Substitutions in a nanobody against ribosomal protein uS19

The target is small ribosomal subunit protein uS19 from Leptospira biflexa serovar Patoc.

Target sequence: MARSLKKGPFIDDHLMKKITKLNSEGKKTPFKSWSRRSTIYPDMIGHTVMIHNGKAFVPVYVNENMIGHKLGEFAPTRTFKGHGGDKKVAKK

Starting nanobody, numbered sequentially along the chain: EVQLVESGGGLVQPGGSLRLSCAASGFTFSSYNMSWVRQAPGKGLEWIGEINSDGTTYYNPSLKSLVTISRDNSKNTLYLQMNSLRAEDTATYYCTAWRDIDPDSDDVDFYWGQGTTVTVSS

Predicted structure:
């Protein structure tokens, strides 16, 4: 077990530290992040995180329906072609 | 005080075209990156694209052929041209503005408009 037994799904430490600091100060200041692979935690609800998609920062406003998804899911990175079909519009 | 006011929404038939505007005030428009985001009924926010302060544009790949983002810094106005509209383009369209606050921080100045509604229907 490479990860801590008491940790939840993956989140970059610097992202969690930033969110924790903002929450302790009662602030929702938007900020940039490259952490596409981090999982959205309840602590992040109401925050705006500008996620880099390889070219631009995409504003992601976090709500409760996003908990458990990865931040990068909301900042698309490429034209989707041919791989399993383009089903995003209908299914996810 | 900062304001972003979208306009140009309304009812349009499938296959039609529409140009949305976002009038900005209360900040130095030319120094901000501007973007468009939309939200269809019952769905989450979908990023359309960005035009940065130097005029470079970036688009959501799934929308790239349907939309064009432009800005006119002399009028403090951002534009979204939409062509070949489909029922799935029905949404509230928001403009956003952002820039870095300082080099020591990832924090940004970020502003959100109130939105303008586009309905694509026969």

All structures and effects on binding described here are computed predictions, plausible perhaps, but never measured.

1. The first round makes V108->Y in the binder's CDR3, where valine rests against target P30 and K32 and shares a backbone hydrogen bond with P30. The substitution is predicted to destabilize the complex. No reliable binding arrangement emerges, possibly because an aromatic ring is too bulky where the two backbones approach so closely.

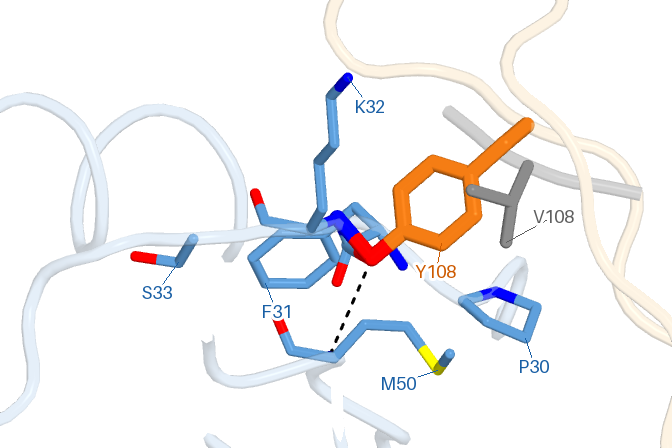
V108->Y, with the old side chain in gray, the new in orange, and target residues including P30, K32 and M50 in blue. Here and below, any dashes link polar atoms that lie close in one sampled model; some don't hold up in repeat predictions, and the text doesn't count them.

2. Again from the starting design, D106->E lengthens a CDR3 residue that touches target K32 and hydrogen-bonds to it, backbone to backbone. Predicted stability is essentially unchanged, and the substitution is not kept. Glutamate preserves both contacts, while binder V37 newly meets target P59. A main-chain bond probably depends little on side-chain length.

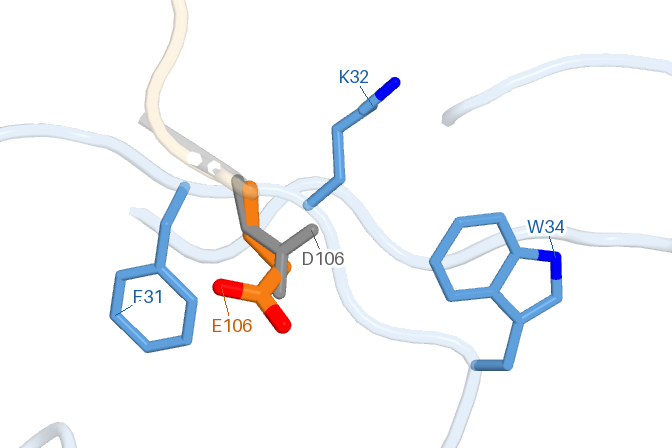
D106->E beside target F31, K32 and W34.

3. E50->K reverses a CDR2 charge that grazes target A56 and F57, while D106->Q neutralizes the residue bonded to target K32. Together they are predicted to destabilize the complex, so the starting design remains the running best. The binder cannot be placed with confidence. Added positive charge may suit this lysine-rich target poorly, although the round does not separate the two changes.

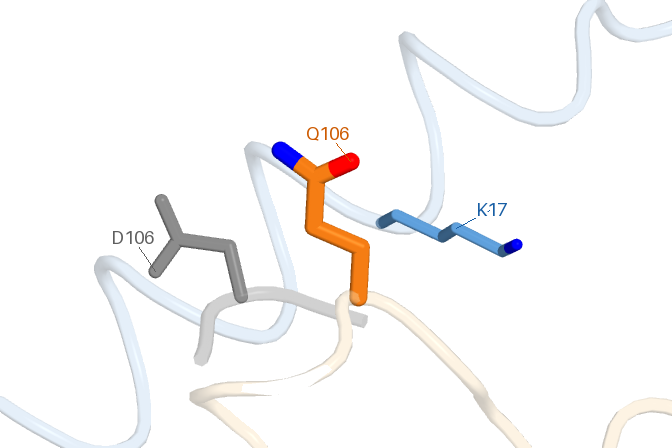
D106->Q near target K17, with the old binder superimposed on the new pose.

4. D54->G removes a CDR2 side chain that has no persistent contact with the target. The change is predicted to stabilize the complex and enters the running best. Glycine makes no lasting contact either, but the binder shifts its position. The contacts do not explain the gain; greater backbone freedom in the loop is one possibility.

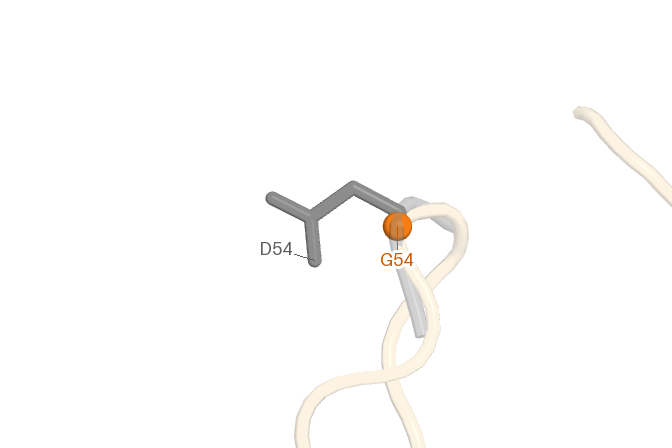
D54->G, with no target residue near enough to draw.

5. S31->R in CDR1 and S53->P in CDR2 replace two serines that do not steadily touch the target. The prediction is a less stable complex than the running best, and both are dropped. Neither new residue engages the target, although binder W47 and E50 now touch target A56, and binder F110 touches target T48. These additions do not account for the loss, which might reflect extra positive charge or a constrained loop.

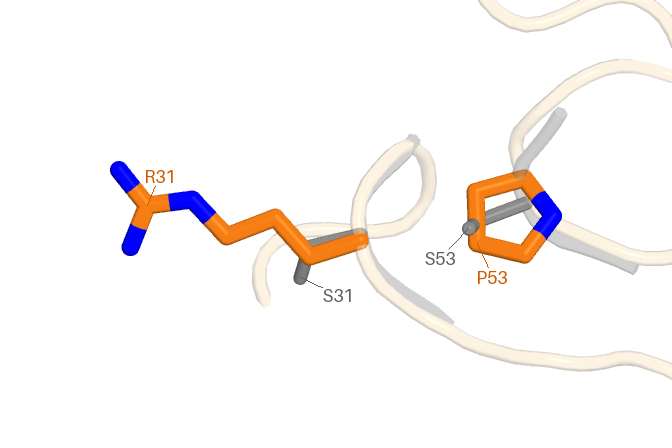
S31->R and S53->P, with no target residue in range.

6. W98->F shrinks a CDR3 ring lying against target K32, M50 and F57, and is paired with D106->Q at the backbone link to target K32. This pair is predicted to destabilize the complex and is set aside. Of its three partners, position 98 retains only M50, while binder Q106 keeps the link and adds a hydrogen bond to the K32 backbone. The binder shifts, its W47 exchanging target P76 for A56. Reduced aromatic coverage is a plausible cause, though it is not isolated.

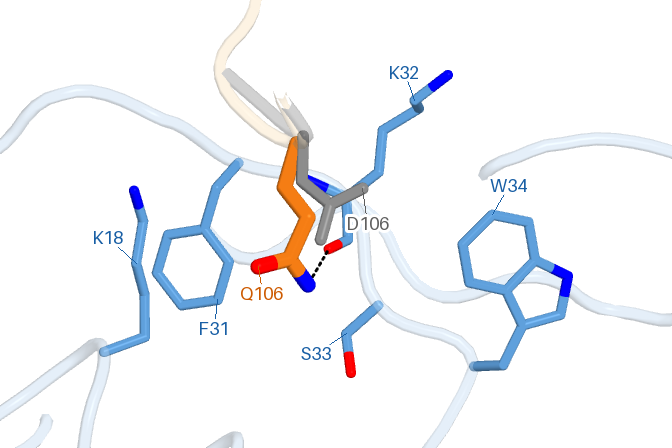
D106->Q among target K18, F31, K32, S33 and W34.

7. D107->E and F110->L both alter CDR3. The aspartate forms a salt bridge with target K18 and touches T29, and the phenylalanine covers target P30, M50 and P59. The combination is predicted to stabilize the complex greatly, and joins G54 in the running best. Both new residues keep those contacts, with E107 also lying along target K18 and L110 reaching target T48. As the binder resettles, its D106 gains a salt bridge to target K18 and its V108 meets target M50. A smaller hydrophobic residue may let the loop seat more closely, but neither substitution can be credited alone.

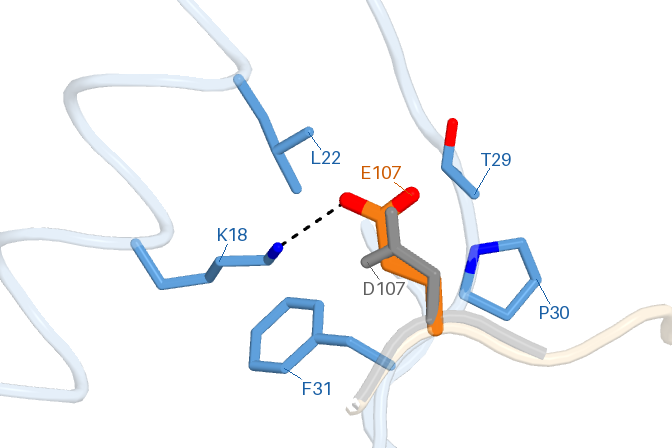
D107->E with target K18, L22, T29, P30 and F31.

8. V108->Y is now made in this altered loop, where valine touches target P30, K32 and M50 and bonds to the P30 backbone. A large destabilization is predicted, so valine stays. As in round 1, no dependable pose results, which suggests that the site has room only for a compact side chain.

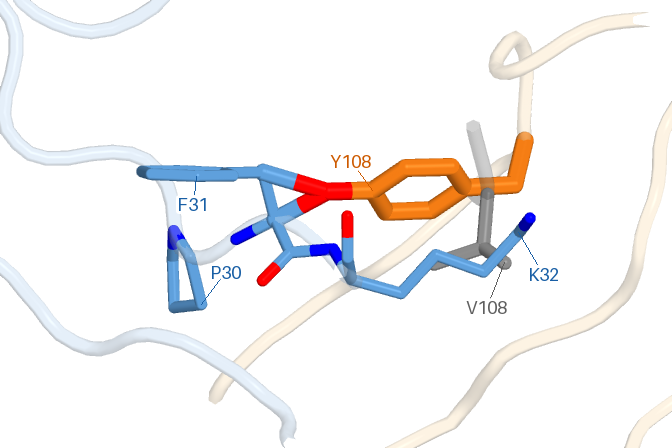
V108->Y near target P30, F31 and K32, with the old binder overlaid on the new pose.

9. D106->Y, E107->T and V108->W replace the CDR3 stretch that forms salt bridges with target K18 and backbone bonds with target K32 and P30. The set is predicted to destabilize the complex severely and is discarded. The binder's placement becomes uncertain. Removing both acids leaves this stretch unable to pair with the lysine's charge, and tryptophan may crowd position 108; either could contribute.

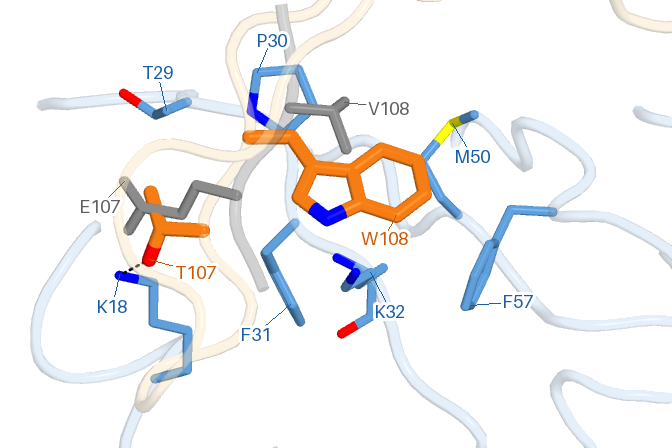
V108->W and E107->T amid target residues including K18, P30, K32 and M50.

10. This round combines D100->W, V108->Q and L110->M in CDR3. D100 forms a salt bridge with target K32, while V108 and L110 share the nonpolar surface around target P30 and M50. Predicted stability falls sharply, leaving the running best as it was. There is no trustworthy pose to interpret, but a polar amide at 108 and a bulky ring at 100 are both plausible liabilities.

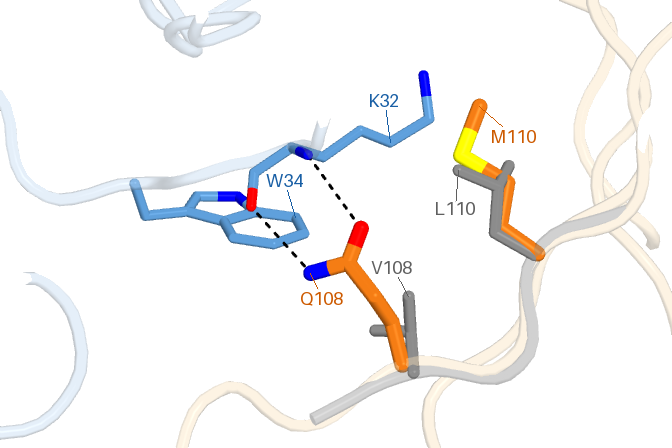
V108->Q and L110->M with target K32 and W34, the old binder superimposed on the new pose.

11. S53->T changes a CDR2 residue without a steady partner, D100->P removes the acid paired with target K32, and E107->D shortens one paired with target K18. The complex is predicted to be about equally stable, and none is retained. Binder D107 still reaches target K18 and T29, whereas T53 and P100 make no lasting contact. Binder W47, N60 and P61 leave target P76, and W47 meets target N53 and A56. Unless the changes offset one another, neither the salt bridge at 100 nor the longer acid at 107 seems essential.

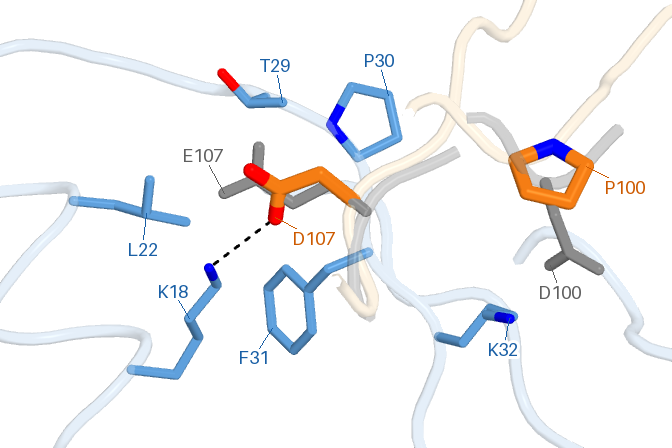
E107->D and D100->P with target residues including K18, T29 and K32.

12. D102->E, D104->G and D109->E alter three CDR3 aspartates, none in regular contact with the target. They are predicted to stabilize the complex, and all three pass into the running best. The replacements also lack steady partners, so the contacts offer no explanation. An indirect effect on the loop's shape is conceivable, but cannot be assigned to any one position.

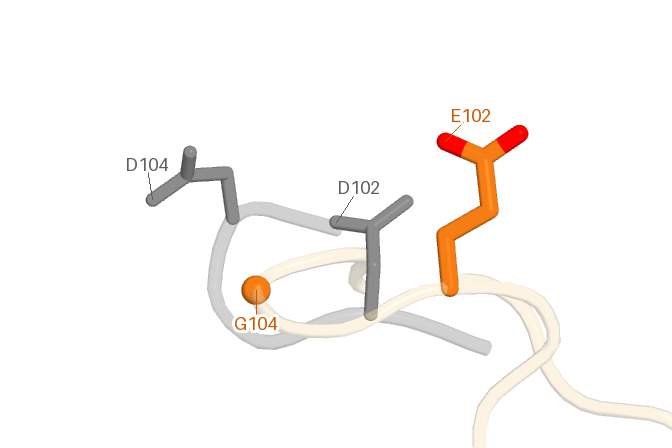
D104->G and D102->E, with no target residue close enough to show.

13. D106->Q is made alone, at the residue with a salt bridge to target K18 and a backbone bond to target K32. It is predicted neither to stabilize nor to destabilize the complex appreciably, and aspartate stays. Glutamine keeps the backbone bond, touches target K18 and F31, and adds a hydrogen bond to the K32 backbone; binder S105 also bonds to K32. These contacts may compensate for the lost charge. In hindsight, E50->K and W98->F look the likelier causes in rounds 3 and 6, although the backgrounds differ.

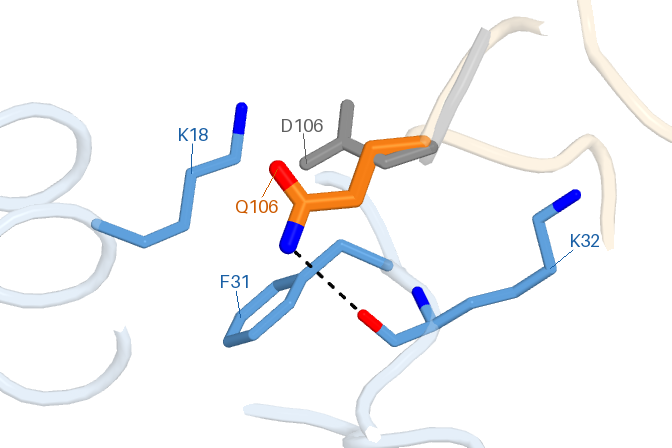
D106->Q beside target K18, F31 and K32.

14. D100->W replaces the acid paired with target K32, and I101->S replaces a CDR3 neighbor that only brushes target T29. The two are predicted to destabilize the complex strongly and are not carried forward. W100 lies against target K32 and F57, S101 has no steady partner, and binder V108 loses K32. Framework Q39 also meets the target's tail, A90 to K92. Since round 11 tolerates losing the salt bridge, the likelier problems are an intruding indole or the loss of an isoleucine that may support the loop.

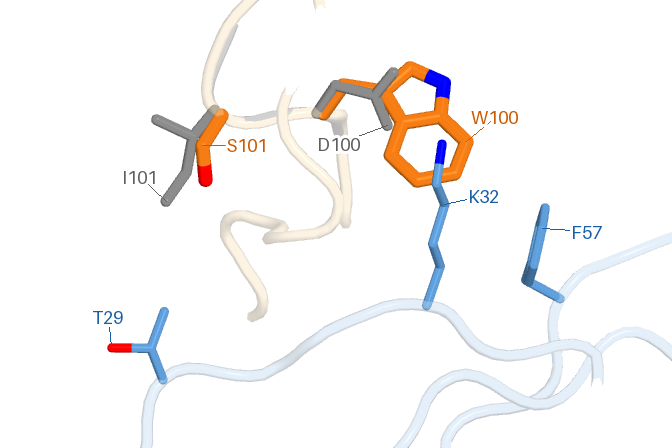
D100->W and I101->S with target T29, K32 and F57.

15. S53->T in CDR2 accompanies R99->T in CDR3, both at positions without sustained target contact. Predicted stability holds level, and the running best stands. Neither threonine engages the target. Binder N60 and P61 lose target P76, while binder V37 and L45 contact target A90 and binder R38 approaches the like-charged target K88. These gains and losses may roughly cancel.

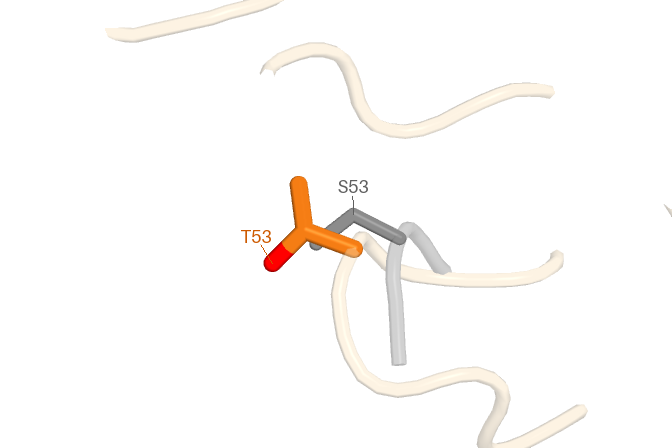
S53->T, with no target residue nearby to draw.

16. S31->D and N33->Y in CDR1 are combined with E109->I in CDR3; none of the old residues consistently touches the target. No appreciable change in stability is predicted, and the set is not adopted. The new residues likewise lack steady contacts, which probably explains the tolerance. Elsewhere, binder E50 gains target A56 and binder L110 loses target T48.

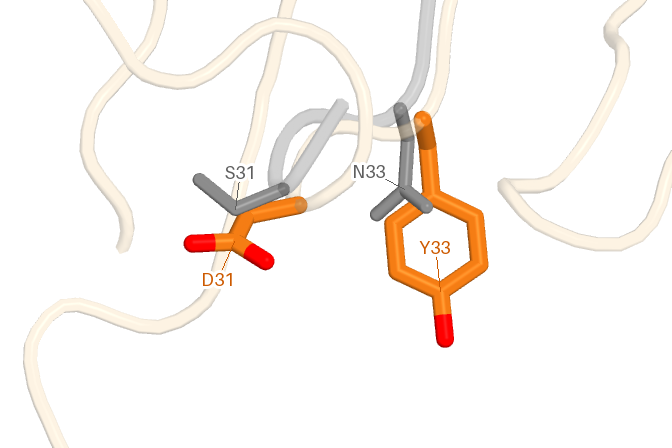
S31->D and N33->Y, with no target residue within drawing distance.

The best design overall comes from round 12 and carries D54->G, D102->E, D104->G, D107->E, D109->E and F110->L. Its interface is modelled with confidence, and its complex is predicted to be far more stable than that of the starting design.

Final sequence: EVQLVESGGGLVQPGGSLRLSCAASGFTFSSYNMSWVRQAPGKGLEWIGEINSGGTTYYNPSLKSLVTISRDNSKNTLYLQMNSLRAEDTATYYCTAWRDIEPGSDEVELYWGQGTTVTVSS

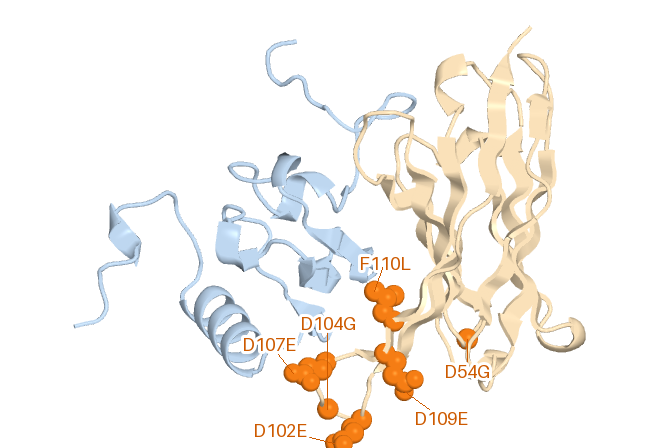
The whole final complex, with the target in pale blue, the binder in pale orange and side chains that differ from the start as orange spheres.

The predictions favor a binder whose CDR3 pairs its backbone with target K32 and P30 through positions 106 and 108. Compact, nonpolar valine suits 108, while 106 accepts aspartate, glutamate or glutamine. An acid at 107 faces target K18, and leucine at 110, introduced together with E107, covers target P30 and T48. Tryptophan appears preferable at 98, against target M50 and F57. Binder D100 pairs with target K32, though this bridge seems dispensable. Binder W47, Y58, N60, P61 and W112 extend the interface over target K55, A56, V58, P59 and P76 to R78, but their preferences are untested.

The predictions disfavor large aromatics at 108 most clearly. They also disfavor combinations that put tryptophan at 100, remove the acids at both 106 and 107, or add a basic residue at 31 or 50. Loop positions without direct contacts still deserve attention, since glycine at 54 and the joint changes at 102, 104 and 109 are each predicted to stabilize the complex.